The target is a DUF3144 domain-containing protein from Betaproteobacteria, possibly one domain of a longer chain. The site is a largely helical surface flanked by loops, and the binder is a nanobody, numbered sequentially along its chain. All structures and binding outcomes here are computed, and none has been measured.

Target: MTTERSSNISQDDQVFFDLVTRFINEANKMNDEKHHRSRVSAALLFAAARYNAFTWMHRGDDNNPGQTADEAEKFFAAHYRSMFLENVEFLKARAD

Starting nanobody: EVQLVESGGGLVQPGGSLRLSCAASGYTSSIRYTGWYRQAPGKGREFVAAIFSNGITNYADSVKGRFTISRDNSKNTVYLQMNSLRAEDTAVYYCAASRNSGLLLSYWGQGTQVTVSS

Predicted structure:
Amino acid sequence: MTTERSSNISQDDQVFFDLVTRFINEANKMNDEKHHRSRVSAALLFAAARYNAFTWMHRGDDNNPGQTADEAEKFFAAHYRSMFLENVEFLKARAD
Amino acid sequence: EVQLVESGGGLVQPGGSLRLSCAASGYTSSIRYTGWYRQAPGKGREFVAAIFSNGITNYADSVKGRFTISRDNSKNTVYLQMNSLRAEDTAVYYCAASRNSGLLLSYWGQGTQVTVSS
Repeated sequence: MTTERSSNISQDDQVFFDLVTRFINEANKMNDEKHHRSRVSAALLFAAARYNAFTWMHRGDDNNPGQTADEAEKFFAAHYRSMFLENVEFLKARAD
Repeated sequence: EVQLVESGGGLVQPGGSLRLSCAASGYTSSIRYTGWYRQAPGKGREFVAAIFSNGITNYADSVKGRFTISRDNSKNTVYLQMNSLRAEDTAVYYCAASRNSGLLLSYWGQGTQVTVSS
């Protein structure tokens, strides 16, 4: 009996969270190099905004979160709100 | 892989109500966002309402106060309750979803027709 298929079902999630970890590790390196955490946080947020704007502008019709930049901004902002609140709860659970 | 199937569309008079369902099957445990979009003939697809896995909801201004999105996790189904329907709500309604692994909408249903007519 094997459960490898259940592990592999989360394989896309695993790849995604590995990428997240790589971004966080880079931010930690910047903080270790004495850049203040607030500066690193601001740089990361700006980078995300630029990359997401680029991704939206180069989307195909099938992956259209919005027809205008305003619609797209609202889509990404809503996702950020959800992810931020989820991560607040995640980090609270680990602190305990 | 996720499959989405819409149901509940139909013909209704102005002022009437309909409830749309979006049933998800396949690997549904990591769906972060389920949204309803609609497309009238000759127009672009427009956002209607969305619900996130943590329960947060968003609505287009044109449907606030009339439409309510909700989720039954035990059935992997998202609902759109549409009240006080107007002729301008006539469209094909699609549900769409994204997972944690990608923000852009990757999964779309085939759509269900809603017609509001006297």

At the start, the binder's Tyr33, Phe52, Leu103 and Leu105 cover a target patch that includes Phe75, Phe76 and His79. Each variant is made from, and compared with, the best design so far: the working design.

Is predicted binding increased, decreased or unchanged by Ser30 to Pro, Ile56 to Tyr and Ser106 to Pro? Decreased. In CDR2, Ile56 rests against the target's Arg81, Ser82 and Leu85, while tyrosine keeps only Leu85. The ring may fit less well, though both peripheral prolines could also strain their loops.

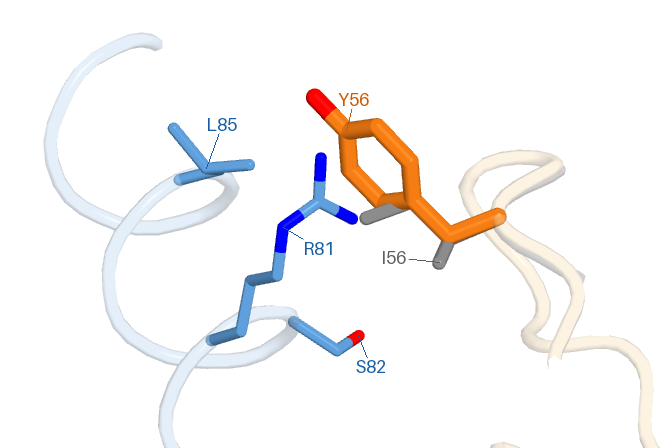
Ile56 to Tyr near target Arg81, Ser82 and Leu85, with the old side chain gray, the new one orange and target residues blue. Each close-up shows one of several predicted models, with close polar atoms joined by dashes; only those that persist from model to model count as bonds in the text.

A quick check on Tyr27 to Trp, Arg32 to Trp and Ser106 to Gln: predicted gain, loss or wash? Loss. In CDR1, Arg32 touches the target's Met83 and forms a salt bridge with its Glu86. Tryptophan reaches target Phe17 and Glu86 but cannot pair charges, a plausible cost. Trp27 also loses a faint contact.

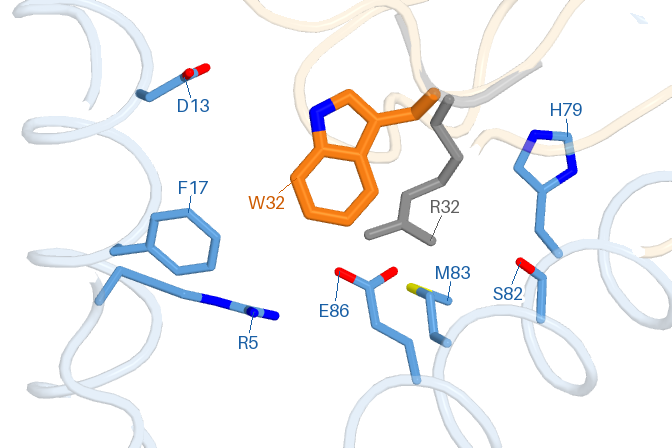
Arg32 to Trp, with target Phe17, Met83 and Glu86.

Does the variant with Phe52 to Tyr, Asn100 to Leu and Ser106 to Gly hold the target more tightly? Seemingly not; its predicted grip loosens. Phe52 normally lies against the target's Ala78, His79 and Ser82, and Asn100 against its Phe16. The variant cannot be placed reliably, so the cause stays open.

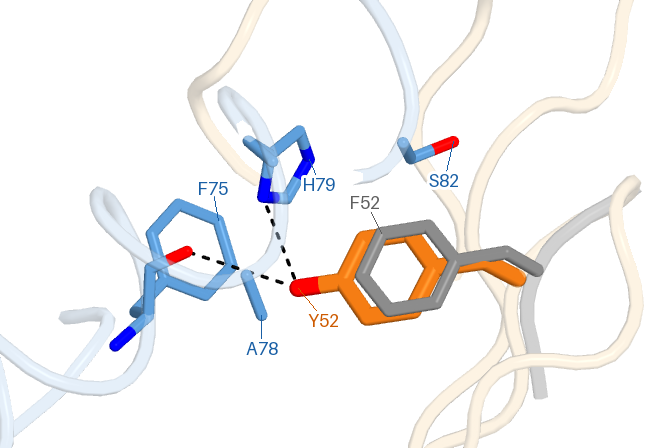
Phe52 to Tyr, with target Ala78, His79 and Ser82.

Up, down or flat: where does Leu105 to Val send predicted binding? Down. This CDR3 leucine leans on the target's Phe75. Valine, a carbon shorter, loses that contact, and a new backbone hydrogen bond to target Asn63 apparently fails to compensate. The binder's Asn100 and Leu104 lose contacts too.

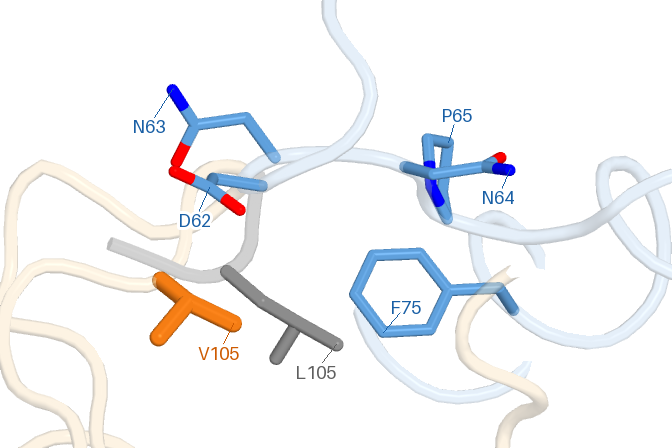
Leu105 to Val, with target Asn63 and Phe75.

Ser29 to Thr with Asn58 to Asp: keep or toss? Keep; predicted binding improves, and both enter the working design. The contacts don't explain why. Before and after, position 29 has no lasting contact and position 58 only grazes the target's Ala78.

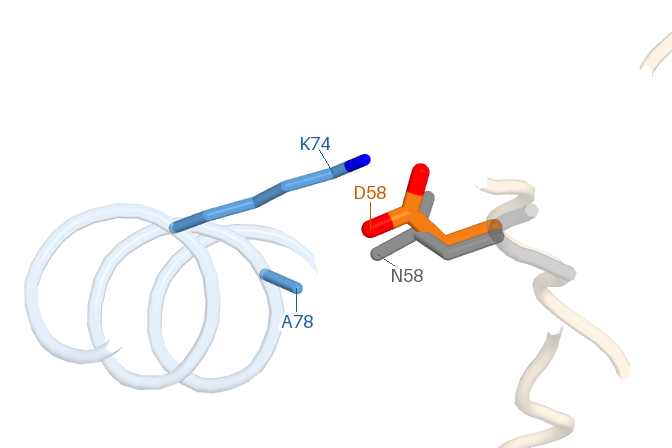
Asn58 to Asp, with target Lys74 and Ala78.

Do Arg32 to Lys and Leu103 to Pro increase predicted binding, decrease it or leave it unchanged? They decrease it. Lysine preserves the salt bridge to the target's Glu86, and proline still meets its Phe76 and His79. With the same partners, the cost may lie in finer geometry or a stiffer CDR3.

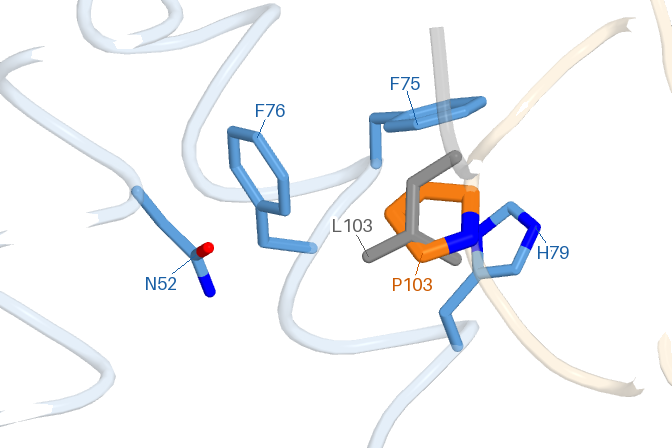
Leu103 to Pro, with target Phe76 and His79.

Gain, loss or wash in the model for Phe52 to Trp, Leu105 to Phe and Ser106 to Val? A large loss. No dependable arrangement of the complex emerges. Two residues that sit against the target's helix grow together, so crowding is possible, but neither can be singled out.

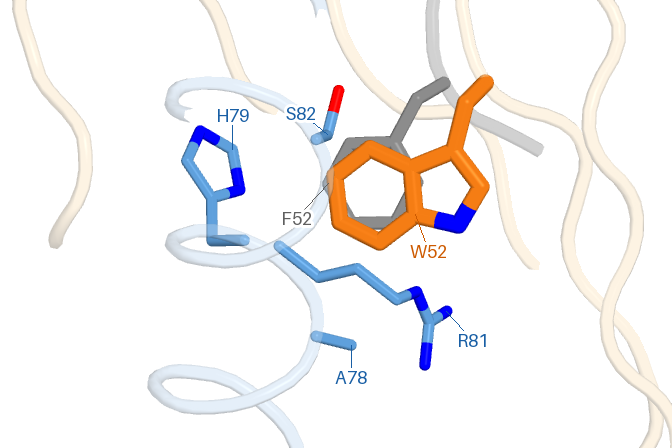
Phe52 to Trp, with target Ala78, His79 and Ser82.

Does the Tyr33 to Met variant hold on more tightly? Seemingly yes, by prediction, and methionine joins the working design. Tyrosine touches the target's Phe75 and His79; methionine keeps only His79, and the binder shifts. Its Arg32 and Ser98 gain hydrogen bonds to target Ser82 and His79 respectively, while its Asn54 loses those to Ser82. A slimmer, flexible side chain may let the loops settle better.

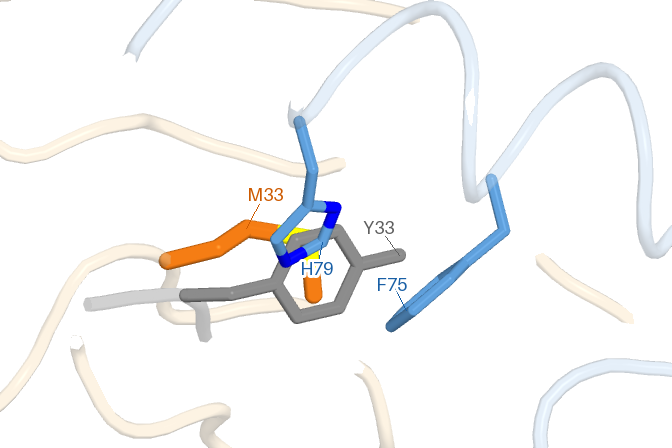
Tyr33 to Met, with target Phe75 and His79.

Does predicted binding go up, down or stay flat with Ser30 to Thr, Phe52 to Leu and Asn54 to Asp? Far down. Leucine keeps the target's Ala78 and Ser82 but loses His79, suggesting that the ring's reach matters. Asp54 sits against target Ser82 and Thr30 still skims target Asp13, and either could share the blame.

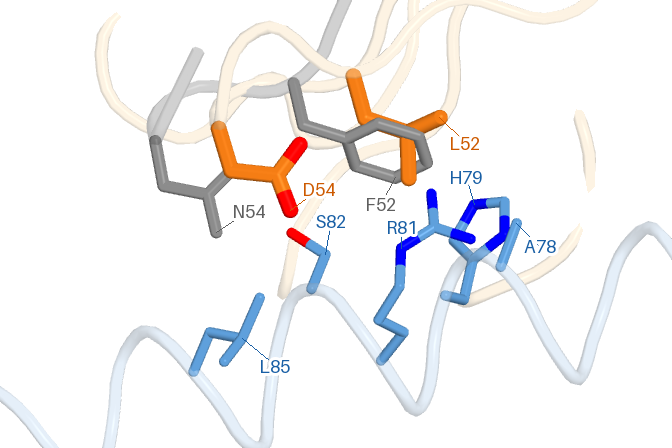
Phe52 to Leu and Asn54 to Asp, with target Ala78, His79 and Ser82.

Keep or toss Ile56 to Arg with Leu104 to Phe? Toss; predicted binding worsens. Phe104 spreads beyond the target's Asn64 to its Thr55, Trp56, Arg59 and Asn63. But Arg56 puts a positive charge beside target Arg81, where isoleucine was neutral, and repulsion may outweigh the broader contact.

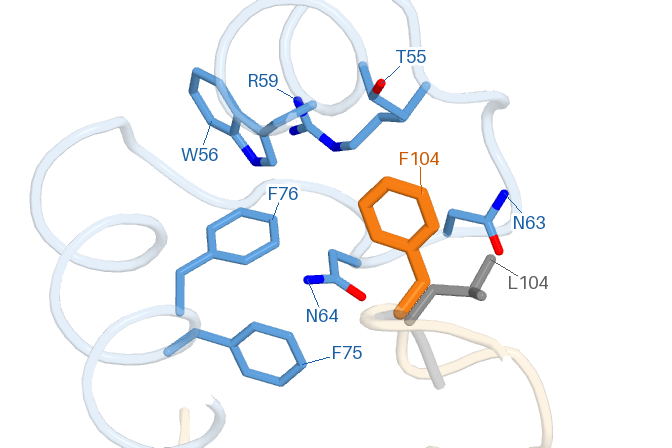
Leu104 to Phe, with target Thr55, Trp56, Arg59, Asn63 and Asn64.

With Leu103 to Tyr and Leu105 to Gly, is predicted binding increased, decreased or unchanged? Greatly decreased. Tyr103 trades the target's Met83 for its Phe75, while Gly105 gives up both Phe75 and a backbone hydrogen bond to target Asn64. The binder shifts, and its Arg32 and Ser98 leave target His79. Removing a hydrophobic anchor probably contributes.

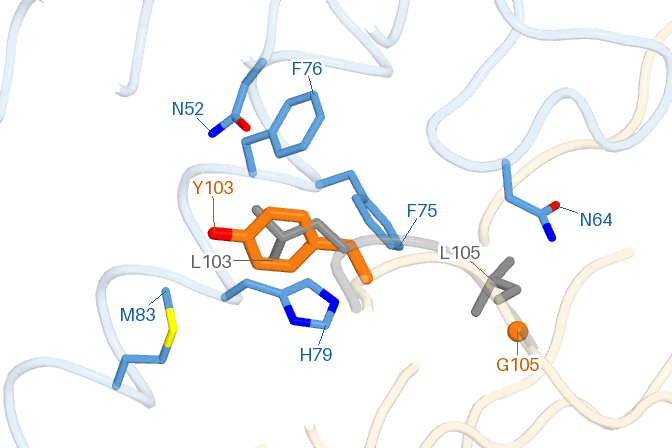
Leu103 to Tyr and Leu105 to Gly, with target Asn64, Phe75, His79 and Met83.

And Leu105 to Ile: predicted gain, loss or wash? Loss. Isoleucine still reaches the target's Phe75, but the backbone hydrogen bond to target Asn64 disappears, as does the binder's Leu104 contact there. Branching close to the backbone may reposition the loop in this setting.

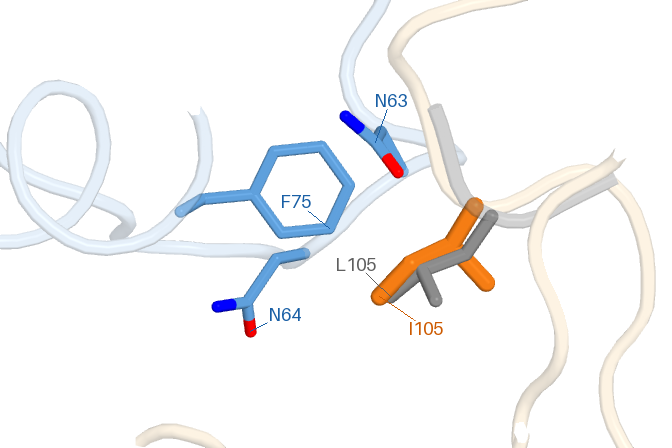
Leu105 to Ile, with target Asn64 and Phe75.

Is the grip tighter with Arg32 to Tyr, Leu103 to Phe and Leu104 to Glu? Seemingly not; the predicted grip is far looser. The model finds no trustworthy placement, so new contacts are unknown. The departing arginine touches the target's His79 and Met83, hydrogen bonds to its Ser82 and pairs with its Glu86, which is a lot to replace.

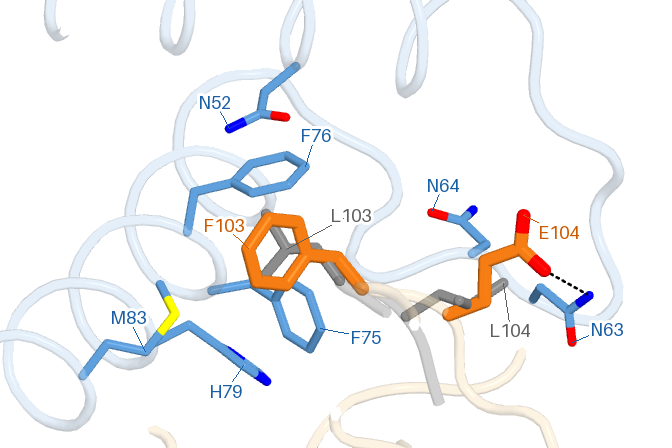
Leu103 to Phe and Leu104 to Glu, with target Asn64, Phe76, His79 and Met83.

Up, down or flat for predicted binding with Arg32 to Phe, Ile56 to Arg and Leu104 to Gly? Sharply down. Again the complex is too uncertain to read. Losing the charge that complements the target's Glu86 and adding one that could repel its Arg81 are both plausible causes.

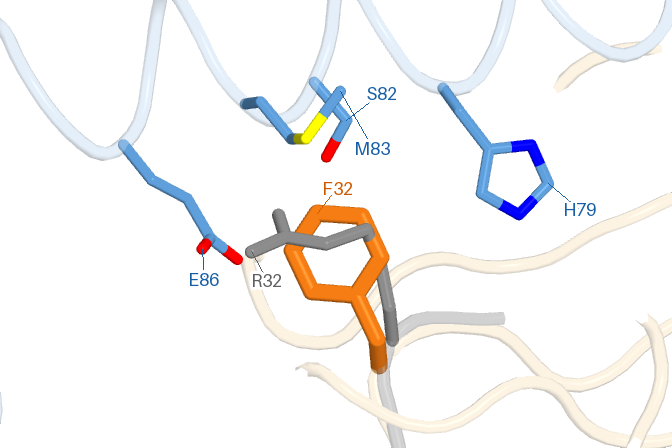
Arg32 to Phe, with target His79, Ser82, Met83 and Glu86.

Arg32 to Trp with Leu104 to His: keep or toss? Toss; predicted binding worsens greatly. Tryptophan lies against the target's Phe16 and Met83 but forfeits arginine's polar links, and position 104 moves from target Asn64 to Asn63. An aromatic ring looks a poor stand-in for Arg32, though it is never tested alone.

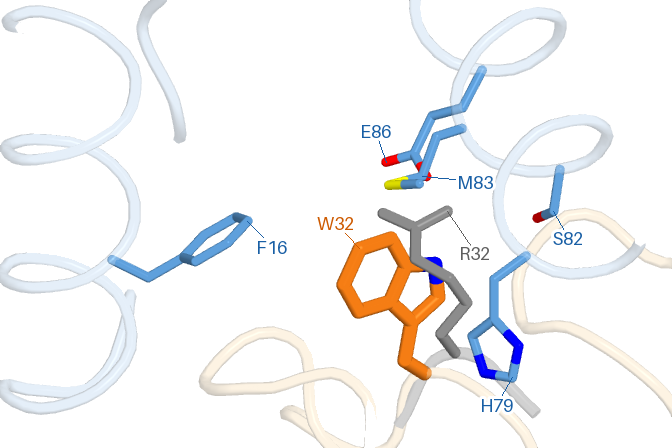
Arg32 to Trp, with target Phe16, Ser82, Met83 and Glu86.

Does Arg99 to Asn leave predicted binding increased, decreased or unchanged? Decreased. This CDR3 arginine forms a salt bridge with the target's Asp12, whereas the shorter, neutral asparagine finds no stable partner. As a lone substitution, it suggests that this charge pair is useful.

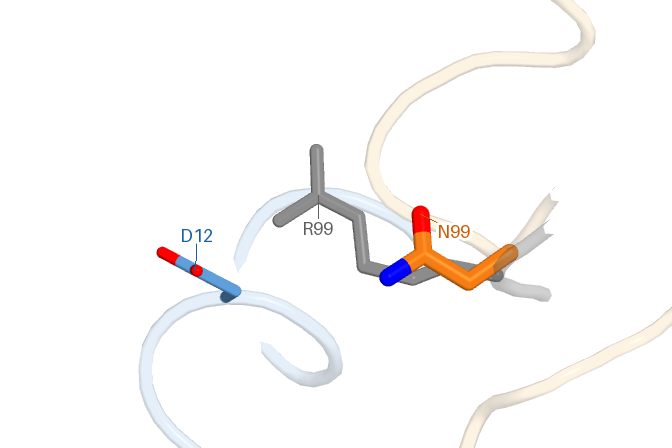
Arg99 to Asn, with target Asp12.

What does the model make of Ser98 to Thr, Leu104 to Glu and Leu105 to Ile: gain, loss or wash? Gain, and all three are carried forward. Thr98 keeps serine's hydrogen bond to the target's His79 and adds contact with its Phe75, plausibly through the extra methyl group. Ile105 holds target Phe75 and this time retains the backbone bond to target Asn64, which Glu104 only brushes. The binder's Asn54 also regains its hydrogen bonds to target Ser82. Since isoleucine alone fared worse, its neighbors evidently matter, but the credit cannot be divided.

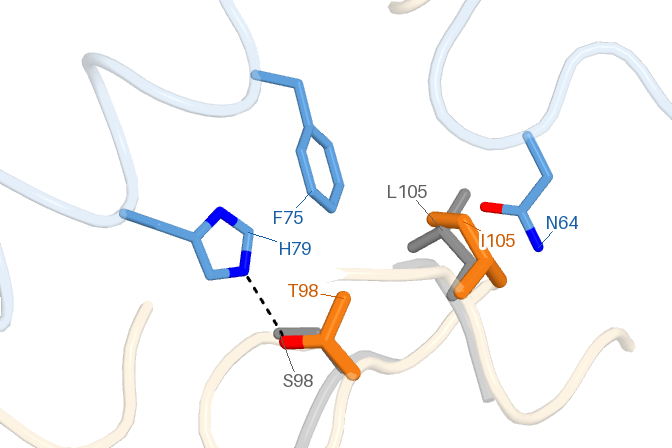
Ser98 to Thr and Leu105 to Ile, with target Asn64, Phe75 and His79.

That variant is the best overall, with a confidently modelled interface and far better predicted binding than the start. It carries Thr29, Met33, Asp58, Thr98, Glu104 and Ile105.

Final nanobody: EVQLVESGGGLVQPGGSLRLSCAASGYTTSIRMTGWYRQAPGKGREFVAAIFSNGITDYADSVKGRFTISRDNSKNTVYLQMNSLRAEDTAVYYCAATRNSGLEISYWGQGTQVTVSS

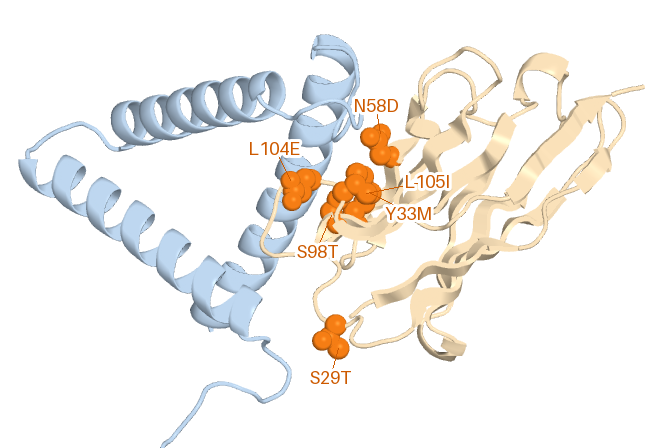
The final complex, with the target pale blue, the binder pale orange and side chains that differ from the start as orange spheres.

The predictions favor a binder that covers the target's Phe75, Phe76 and His79 with well-fitted, mostly hydrophobic side chains: Met33, Phe52, Leu103, and leucine or isoleucine at 105, depending on its neighbors. A small hydroxyl side chain at 98 supplies a hydrogen bond to target His79. Around this core, they favor Arg32 facing target Glu86, Arg99 facing target Asp12, Asn54 bonding to target Ser82, and a neutral Ile56 against target Arg81 and Leu85.

They disfavor shrinking position 105 or removing the charge at 99. With less certainty, because these substitutions came in groups, they also disfavor aromatic rings at 32, replacements for Phe52 or Leu103, and a positive charge beside the target's Arg81.